Substitutions in a minibinder against a bacterial DUF5615 protein

The target was a bacterial protein containing a DUF5615 domain. Its binding site lay mainly on two helical stretches, where small and branched nonpolar side chains sat beside a pair of glutamates, with loops at the rim.

Target sequence: MRILANENFPRNAVEALRLAGHDVVWIRMDSPGVTDEEVLARAIAEQRILFTFDKDFGELAYRVGLPSACGVVLFRIPMDSPVQVAERIVNLIATRMDWVGHFSVIDDTKVRIRALPGSQPSDANS

Starting binder, 64 residues: QMSLYEIIARILLRRFPGDPEARRQARSFLRRARRVRRGRRSPSPREARAAYREYRRFARRRAQ

Predicted structure:
Amino acid sequence: MRILANENFPRNAVEALRLAGHDVVWIRMDSPGVTDEEVLARAIAEQRILFTFDKDFGELAYRVGLPSACGVVLFRIPMDSPVQVAERIVNLIATRMDWVGHFSVIDDTKVRIRALPGSQPSDANS
Amino acid sequence: QMSLYEIIARILLRRFPGDPEARRQARSFLRRARRVRRGRRSPSPREARAAYREYRRFARRRAQ
């Protein structure tokens, strides 16, 4: 899976995702200090799924209406053990196939998924 | 419901306020955004990468 991890994404999770065979761009190492809009522009241009813990960024991505080749995963899980967080993230994304074209919110009890506004109506209805 | 072209145009205007070349580039992207809206389609992957590279090239020149 092609992933873009924003600046504050956990280092151990980036490493674990790469070991699992994912193509991860991590903003902290690749383009530090860029704005949320610039991160979104890159995710769209490179057809990446955005991984983030930042709620405001998730709202921006939803409002923008990312194309069907992209996606957003907002993690709202505890970040108390870097190794356990990394393992949980890798396992969570491996158990589902429907990250592309969706805005997904993962917390400690559930996954909430909704279609991105720009992708579902065009694909499903028109 | 913003296309990549609209996003890039907004970035240009915020990052380079009062720059006539940035305004010209932003208007170019806004024209492309209107075509996408009328056609009800997103840019292709190649078009999207080209637009982002165009923005990066412009931004690097202005950093000098």
């Amino acid at each position: 899976m092609r992933i873009l991890a924003n600046e504050n994404f956990p280092r151990n999770a980036v490493e674990a995702l790469r070991l699992a065979g994912h193509d991860v761009v991590w903003i902290r190492m690749d383009s530090p200090g860029v704005t949320d809009e610039e991160v979104l522009a890159r995710a769209i241009a490179e057809q990446r799924i955005l991984f983030t813990f930042d709620k405001d960024f998730g709202e921006l991505a939803y409002r923008v209406g990312l194309p069907s080749a992209c996606g957003v995963v907002l993690f709202r899980i505890p970040m108390d053990s870097p190794v356990q967080v990394a393992e949980r993230i890798v396992n969570l994304i491996a158990t589902r196939m429907d990250w592309v074209g969706h805005f997904s919110v993962i917390d400690d009890t559930k996954v909430r998924i909704r279609a991105l506004p720009g992708s579902q109506p065009s694909d499903a209805n028109s | 419901q913003m296309s990549l072209y609209e996003i890039i145009a907004r970035i240009l205007l915020r990052r380079f306020p009062g720059d006539p070349e940035a305004r010209r580039q932003a208007r170019s992207f806004l024209r492309r955004a209107r075509r996408v809206r009328r056609g009800r389609r997103s840019p292709s992957p190649r078009e999207a990468r080209a637009a982002y590279r165009e923005y990066r090239r412009f931004a690097r020149r202005r950093a000098q």

All structures and effects on binding described here were computed, and none was measured.

In the starting model, the binder's first helix laid Leu4 against target Ala41, Ile44 and Ala45, Ile7 against target Glu37 and Val64, and Ile11 against target Glu37 and Glu38. Arg15, on the same helix, formed a salt bridge with that Glu38. From the binder's third helix, Pro45 rested on target Gln47, Tyr52 covered target Ala41, Arg42 and Ala45, and Tyr55 made a hydrogen bond to target Glu38. Binder Met2 lay against target Val64, with a hydrogen bond between their backbones. A script chose the substitutions, and each mutant was built from and compared with the best design up to that point, here called the working design.

For the alanine 48 to isoleucine mutant, binding was predicted to deteriorate. Ala48, in the binder's third helix, had only grazed target Ala45, and the mutant could not be placed reliably on the target. A side chain that branches next to the backbone may have suited this helical position poorly, although there were no new contacts from which to judge. Alanine stayed.

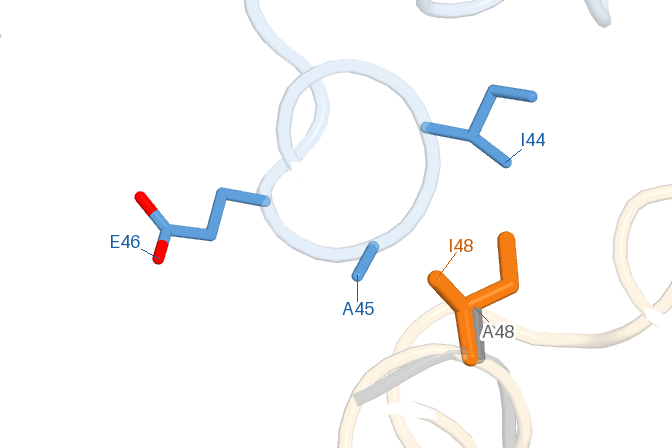
Alanine 48 to isoleucine is overlaid on the earlier pose, with the old side chain in gray, the new one in orange, and target Ile44, Ala45 and Glu46 in blue. Each close-up shows one of several predicted models, with close polar atoms joined by dashes; a bond that most other predictions lack is treated as absent in the text.

Changing serine 42 to tyrosine in the binder was expected to make binding weaker. Ser42 sat in a loop and had no lasting contact with the target, and the mutant gave no dependable model of the complex. The contacts did not explain the loss, and the substitution was dropped.

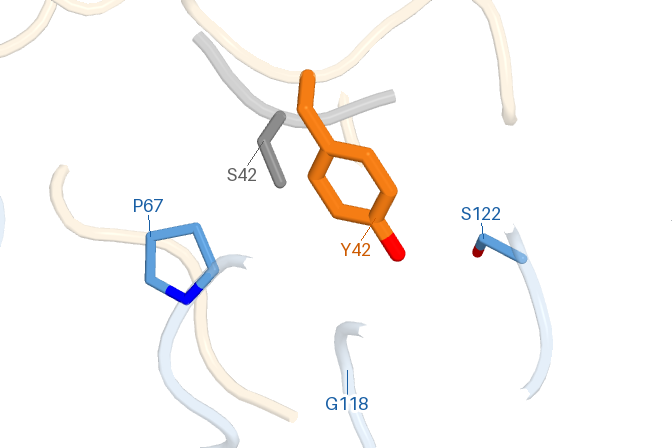
Serine 42 to tyrosine is overlaid on the earlier pose, with target Pro67, Gly118 and Ser122.

Upon substitution of glutamine 1 to asparagine, the complex was predicted to form about as readily. At the binder's amino terminus, glutamine had brushed target Arg63, Val64, Gly65, Pro117 and Gly118, whereas the shorter amide settled against Gly118. This exchange at the rim seemed to count for little, and the working design kept glutamine.

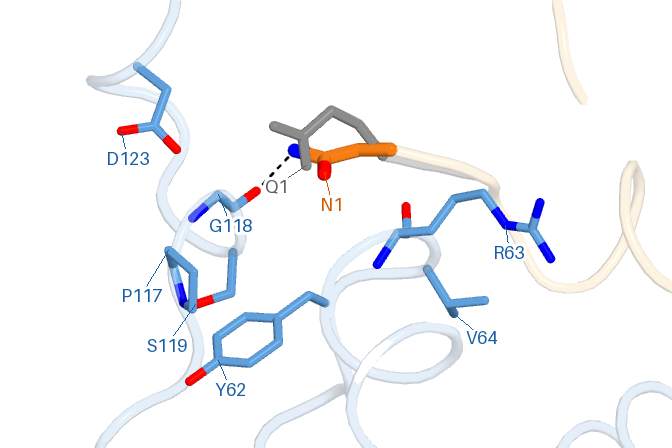
Glutamine 1 to asparagine is shown with target residues including Arg63, Val64, Pro117 and Gly118.

Together, isoleucine 11 to arginine and arginine 49 to isoleucine made predicted binding weaker. Binder Ile11 had lain across target Glu37 and Glu38, while Arg49, in the third helix, had only skimmed target Ala45 and Gln47. The mutant's position on the target was uncertain. Ile11 had more packing to lose, but this pair alone could not apportion the effect, and neither substitution was kept.

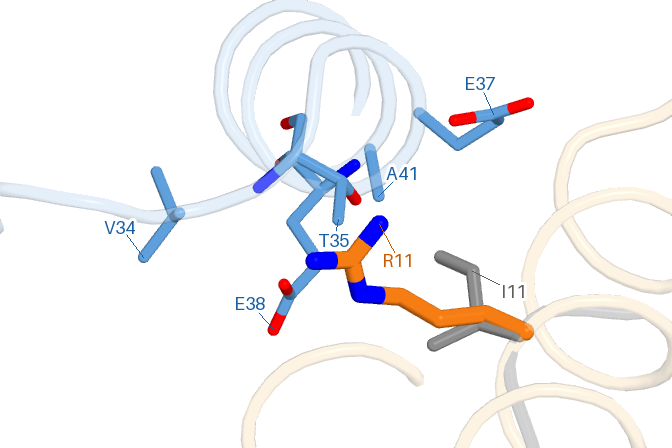
Isoleucine 11 to arginine is overlaid on the earlier pose, with target Val34, Thr35, Glu37, Glu38 and Ala41.

For the arginine 14 to lysine mutant, computed binding remained essentially unchanged. Arg14, in the binder's first helix, had made light contact with target Glu37, and lysine formed a salt bridge with it. Both side chains are positive, so the attraction to the glutamate may have been similar either way. Arginine was retained.

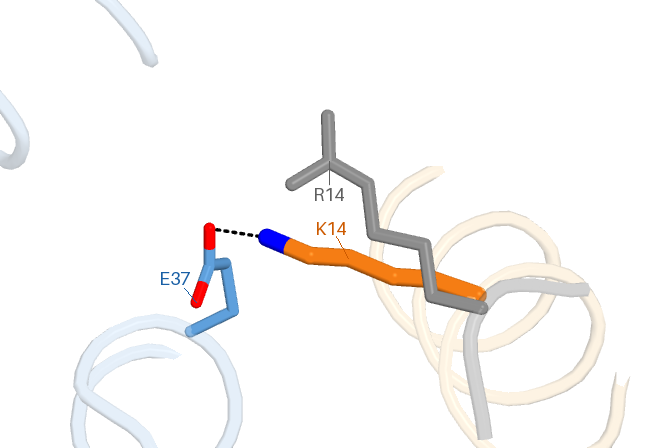
Arginine 14 to lysine is shown with target Glu37.

Changing isoleucine 7 to leucine was expected to make binding much tighter. Isoleucine in the binder's first helix had rested on target Glu37 and Val64, and leucine kept both while also reaching target Ala41. The two side chains are equal in size, but leucine branches one carbon farther from the backbone, which probably let it fit the surface between Ala41 and Val64 more closely. It is also generally more at home in a helix. This mutant became the working design.

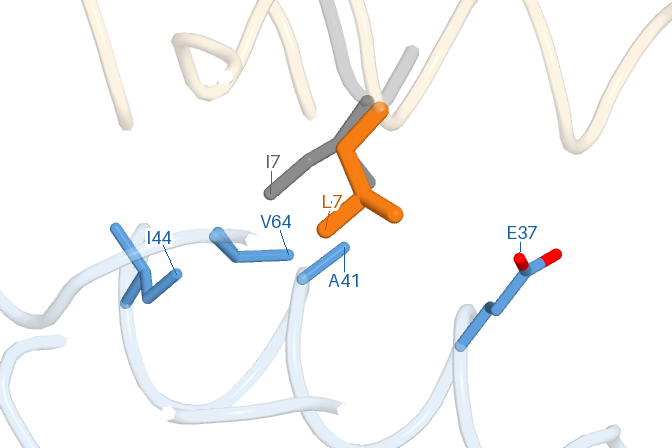
Isoleucine 7 to leucine is shown with target Glu37, Ala41, Ile44 and Val64.

Upon substitution of alanine 59 to lysine, the complex was predicted to form less readily. Ala59, late in the binder's third helix, had no regular partner on the target, and lysine made a salt bridge with target Glu38. Elsewhere, binder Met2 gained a backbone hydrogen bond to target Val64 and binder Leu7 reached target Leu40, but a salt bridge between binder Arg56 and target Asp30 disappeared. That loss may have outweighed another charge directed at an already paired glutamate. The substitution was discarded.

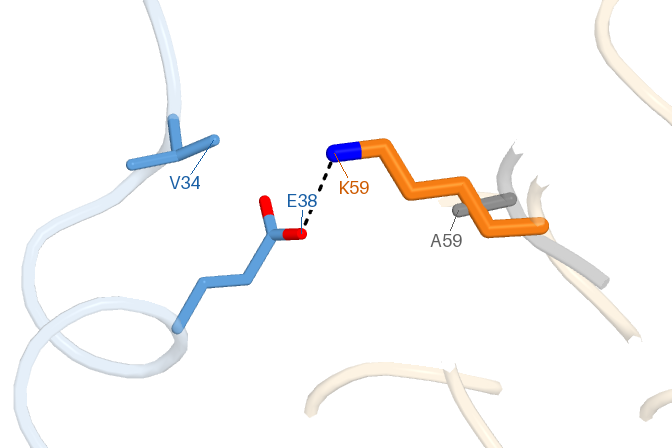
Alanine 59 to lysine is shown with target Val34 and Glu38.

On its own, isoleucine 11 to arginine made predicted binding far weaker. The isoleucine had nestled against target Glu37 and Glu38, and with arginine no reliable complex emerged. A positive charge beside two glutamates might look attractive, but glutamate also has a nonpolar stem, and a compact hydrocarbon side chain probably covered those stems better than a long, charged one could. Ile11 stayed in the working design.

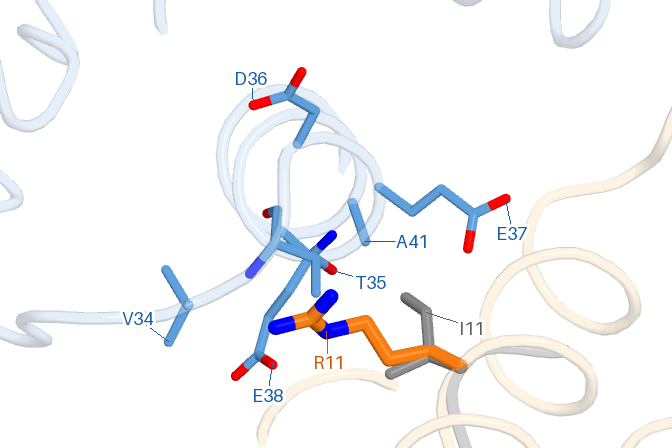
Isoleucine 11 to arginine is overlaid on the earlier pose, with target Val34 through Glu38 and Ala41.

For the glutamine 1 to alanine mutant, binding was predicted to stay about the same. In the working design, Gln1 now leaned on target Pro117, whereas alanine only brushed target Arg63 and Val64. The bridge from binder Arg56 to target Asp30 was lost here too, without evident cost, which made it a doubtful sole explanation for the result at position 59. Glutamine was kept, though the terminus appeared tolerant.

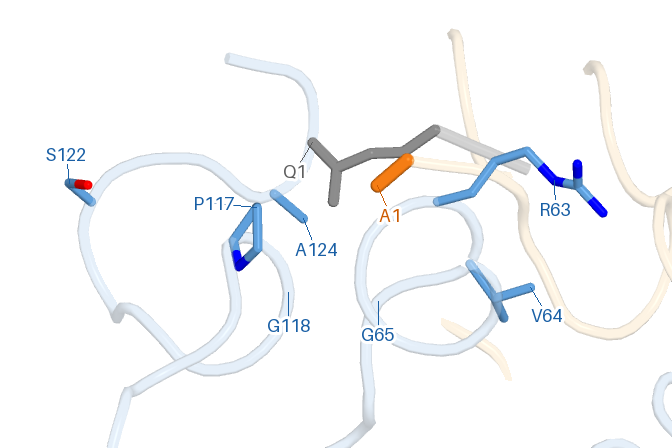
Glutamine 1 to alanine is shown with target residues including Arg63, Val64, Gly65 and Pro117.

Changing arginine 15 to lysine was expected to make binding tighter. Both residues formed a salt bridge from the binder's first helix to target Glu38, but lysine also lay against the glutamate. Its slimmer chain may have allowed a closer fit while preserving the charge pairing. Lys15 joined Leu7 in the working design.

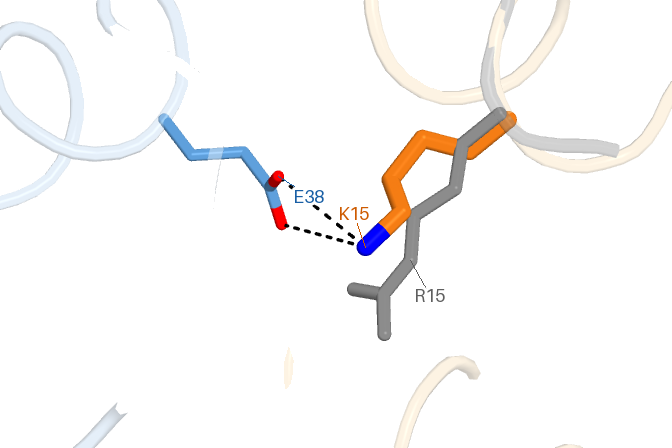
Arginine 15 to lysine is shown with target Glu38.

Upon substitution of leucine 7 to alanine, the complex was predicted to form far less readily. Binder Leu7 had spanned target Glu37, Ala41 and Val64, and the mutant had no well-defined placement. A lone methyl group presumably left that space unfilled. Taken with the earlier isoleucine, this suggested that both bulk and shape mattered at position 7. Leucine was retained.

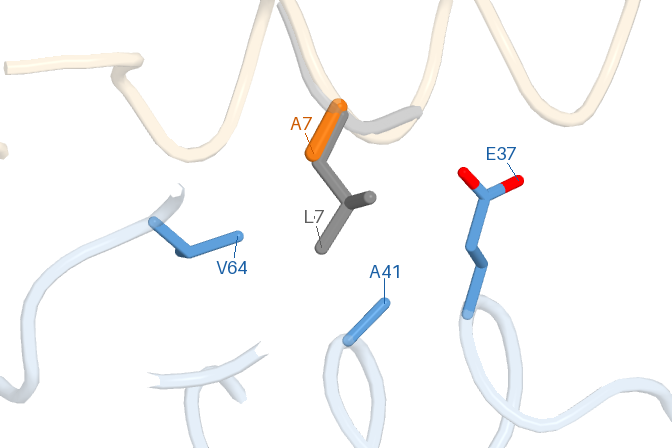
Leucine 7 to alanine is overlaid on the earlier pose, with target Glu37, Ala41 and Val64.

Arginine 14 to lysine, now tried alongside Leu7 and Lys15, made no appreciable difference to predicted binding. By this stage binder Arg14 had its own salt bridge with target Glu37, and lysine reproduced it. Either positive side chain seemed to serve, and the working design was left alone.

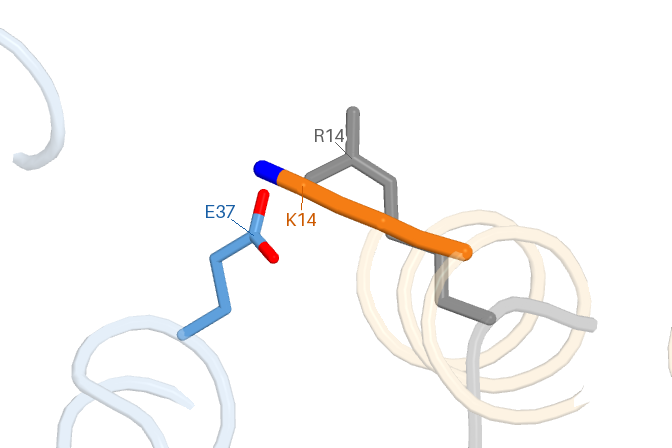
Arginine 14 to lysine is drawn beside target Glu37.

For the mutant combining proline 43 to methionine with alanine 48 to arginine, computed binding was largely unchanged. Neither residue at binder loop position 43 held a contact with the target. At position 48, alanine's light touch on target Ala45 gave way to arginine resting on target Ile44, while binder Pro45 came away from target Gln47. The gain and loss may have offset each other. Since arginine was accommodated here, size alone was unlikely to explain the earlier result with isoleucine. Neither substitution was carried forward.

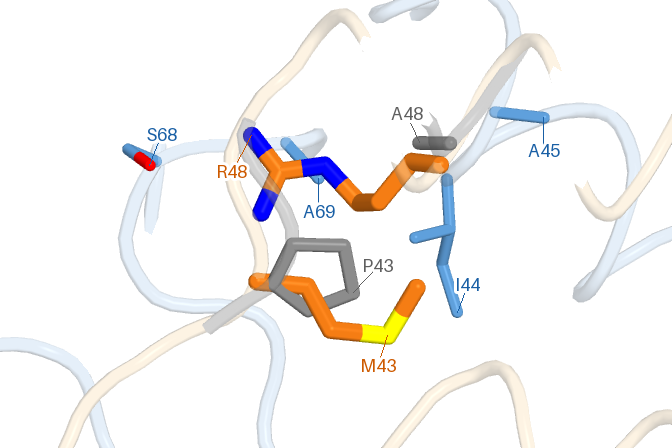
Alanine 48 to arginine and proline 43 to methionine are shown with target Ile44, Ala45, Ser68 and Ala69.

Changing tyrosine 52 to isoleucine was expected to make binding much weaker. The tyrosine had stretched from the binder's third helix over target Ala41, Arg42 and Ala45, and the mutant could not be positioned with any certainty. Two alanines a helical turn apart offer a shallow surface that suits a broad ring. Isoleucine, although nonpolar, probably lacked the reach and flat face to cover it. Tyr52 stayed.

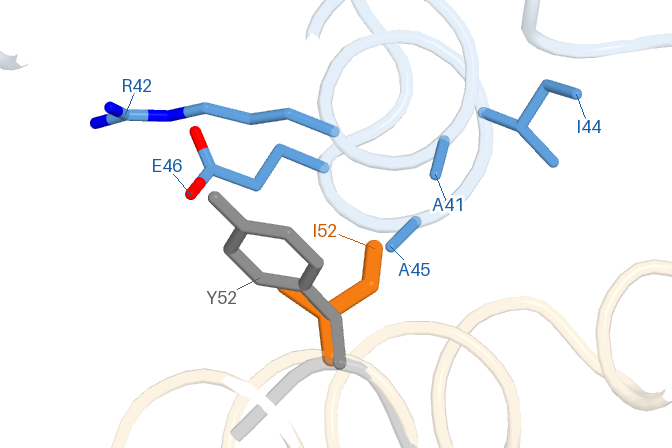
Tyrosine 52 to isoleucine is overlaid on the earlier pose, with target Ala41, Arg42, Ile44, Ala45 and Glu46.

Upon substitution of arginine 10 to tryptophan and lysine 15 to asparagine, both in the binder's first helix, the complex was predicted to form less readily. Arg10 had sat near the similarly charged target Arg63, and tryptophan instead lay against target Glu37. Asparagine made only a hydrogen bond to target Glu38, where lysine had supplied packing and a salt bridge. Losing the lysine was a plausible cause, but the two effects were not separated. Both substitutions were dropped.

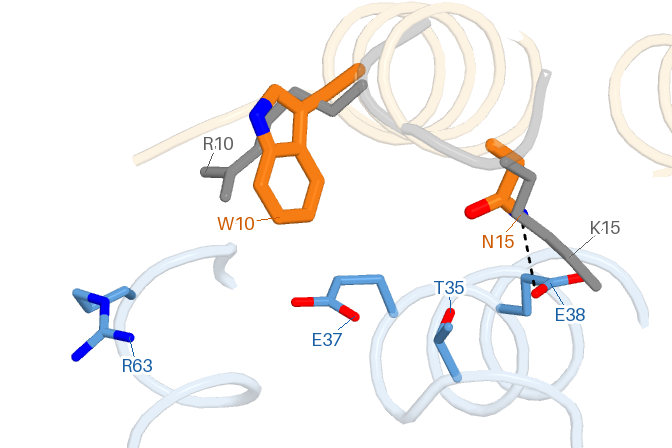
Lysine 15 to asparagine and arginine 10 to tryptophan are shown with target Thr35, Glu37, Glu38 and Arg63.

Methionine 2 to threonine made modelled binding weaker. Met2, in the binder's opening loop, had rested on target Val64. Threonine did so too and added a backbone hydrogen bond to it, which the working design then lacked, while binder Leu7 gained contact with target Leu40. These apparent gains did not account for the outcome, and methionine was kept.

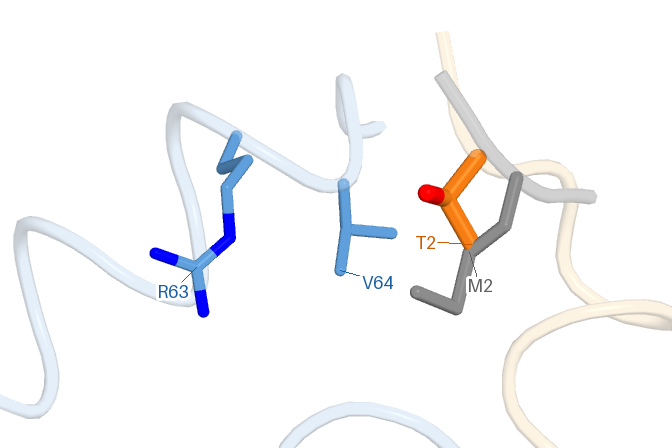
Methionine 2 to threonine is shown with target Arg63 and Val64.

For the mutant combining arginine 10 to leucine with alanine 48 to asparagine, binding was predicted to improve. Binder Leu10 had no persistent contact with the target, but the positive charge near target Arg63 was gone. Binder Asn48 grazed target Ile44 as well as the Ala45 that alanine had touched, and binder Pro45 lost its contact with target Gln47. Relief of charge repulsion was a reasonable explanation, although neither substitution was tested alone. Both entered the working design.

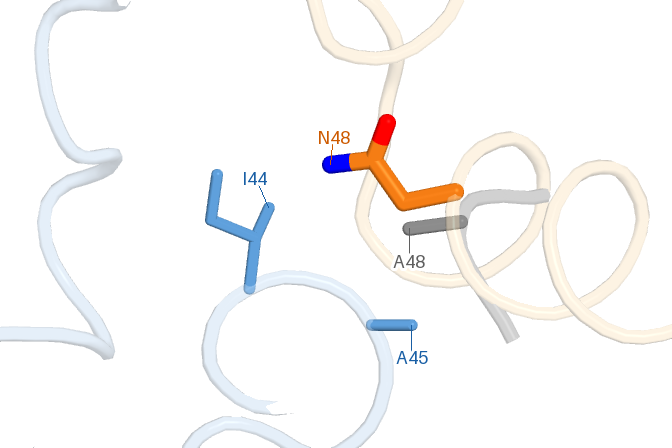
Alanine 48 to asparagine is shown with target Ile44 and Ala45.

That mutant was the best design overall, and its predicted binding was far stronger than that of the starting binder. It carried isoleucine 7 to leucine, arginine 10 to leucine, arginine 15 to lysine and alanine 48 to asparagine, and its interface was modelled with confidence.

Final binder: QMSLYELIALILLRKFPGDPEARRQARSFLRRARRVRRGRRSPSPRENRAAYREYRRFARRRAQ

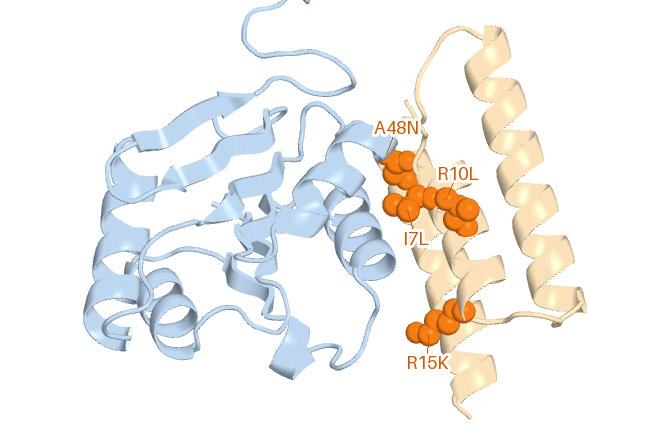
The whole final complex is shown with the target in pale blue, the binder in pale orange, and the side chains that differ from the start as orange spheres.

Against this target, the predictions favored a closely fitted nonpolar center. They preferred leucine at binder position 7, which finally lay against target Glu37, Leu40, Ala41 and Val64, isoleucine at position 11 across target Glu37 and Glu38, and a tyrosine ring at position 52 over target Ala41, Arg42 and Ala45. Methionine was preferred to threonine at position 2, where it covered target Val64 and made backbone hydrogen bonds to that residue and Arg63. Binder Leu4, on target Ala41, Ile44 and Ala45, and binder Tyr55, on target Glu38, also belonged to the interface but were never varied.

Around that center, the predictions favored positive side chains facing the target's glutamates: arginine or lysine at binder position 14 for Glu37, and lysine at position 15 for Glu38. Leucine at position 10 and asparagine at position 48 were favored as a pair, and position 1 mattered little. The changes most strongly disfavored were shrinking Leu7 to alanine, putting arginine in place of Ile11 and trading the ring of Tyr52 for isoleucine. Tyrosine at 42, isoleucine at 48 and lysine at 59 were disfavored too, the lysine despite its new salt bridge.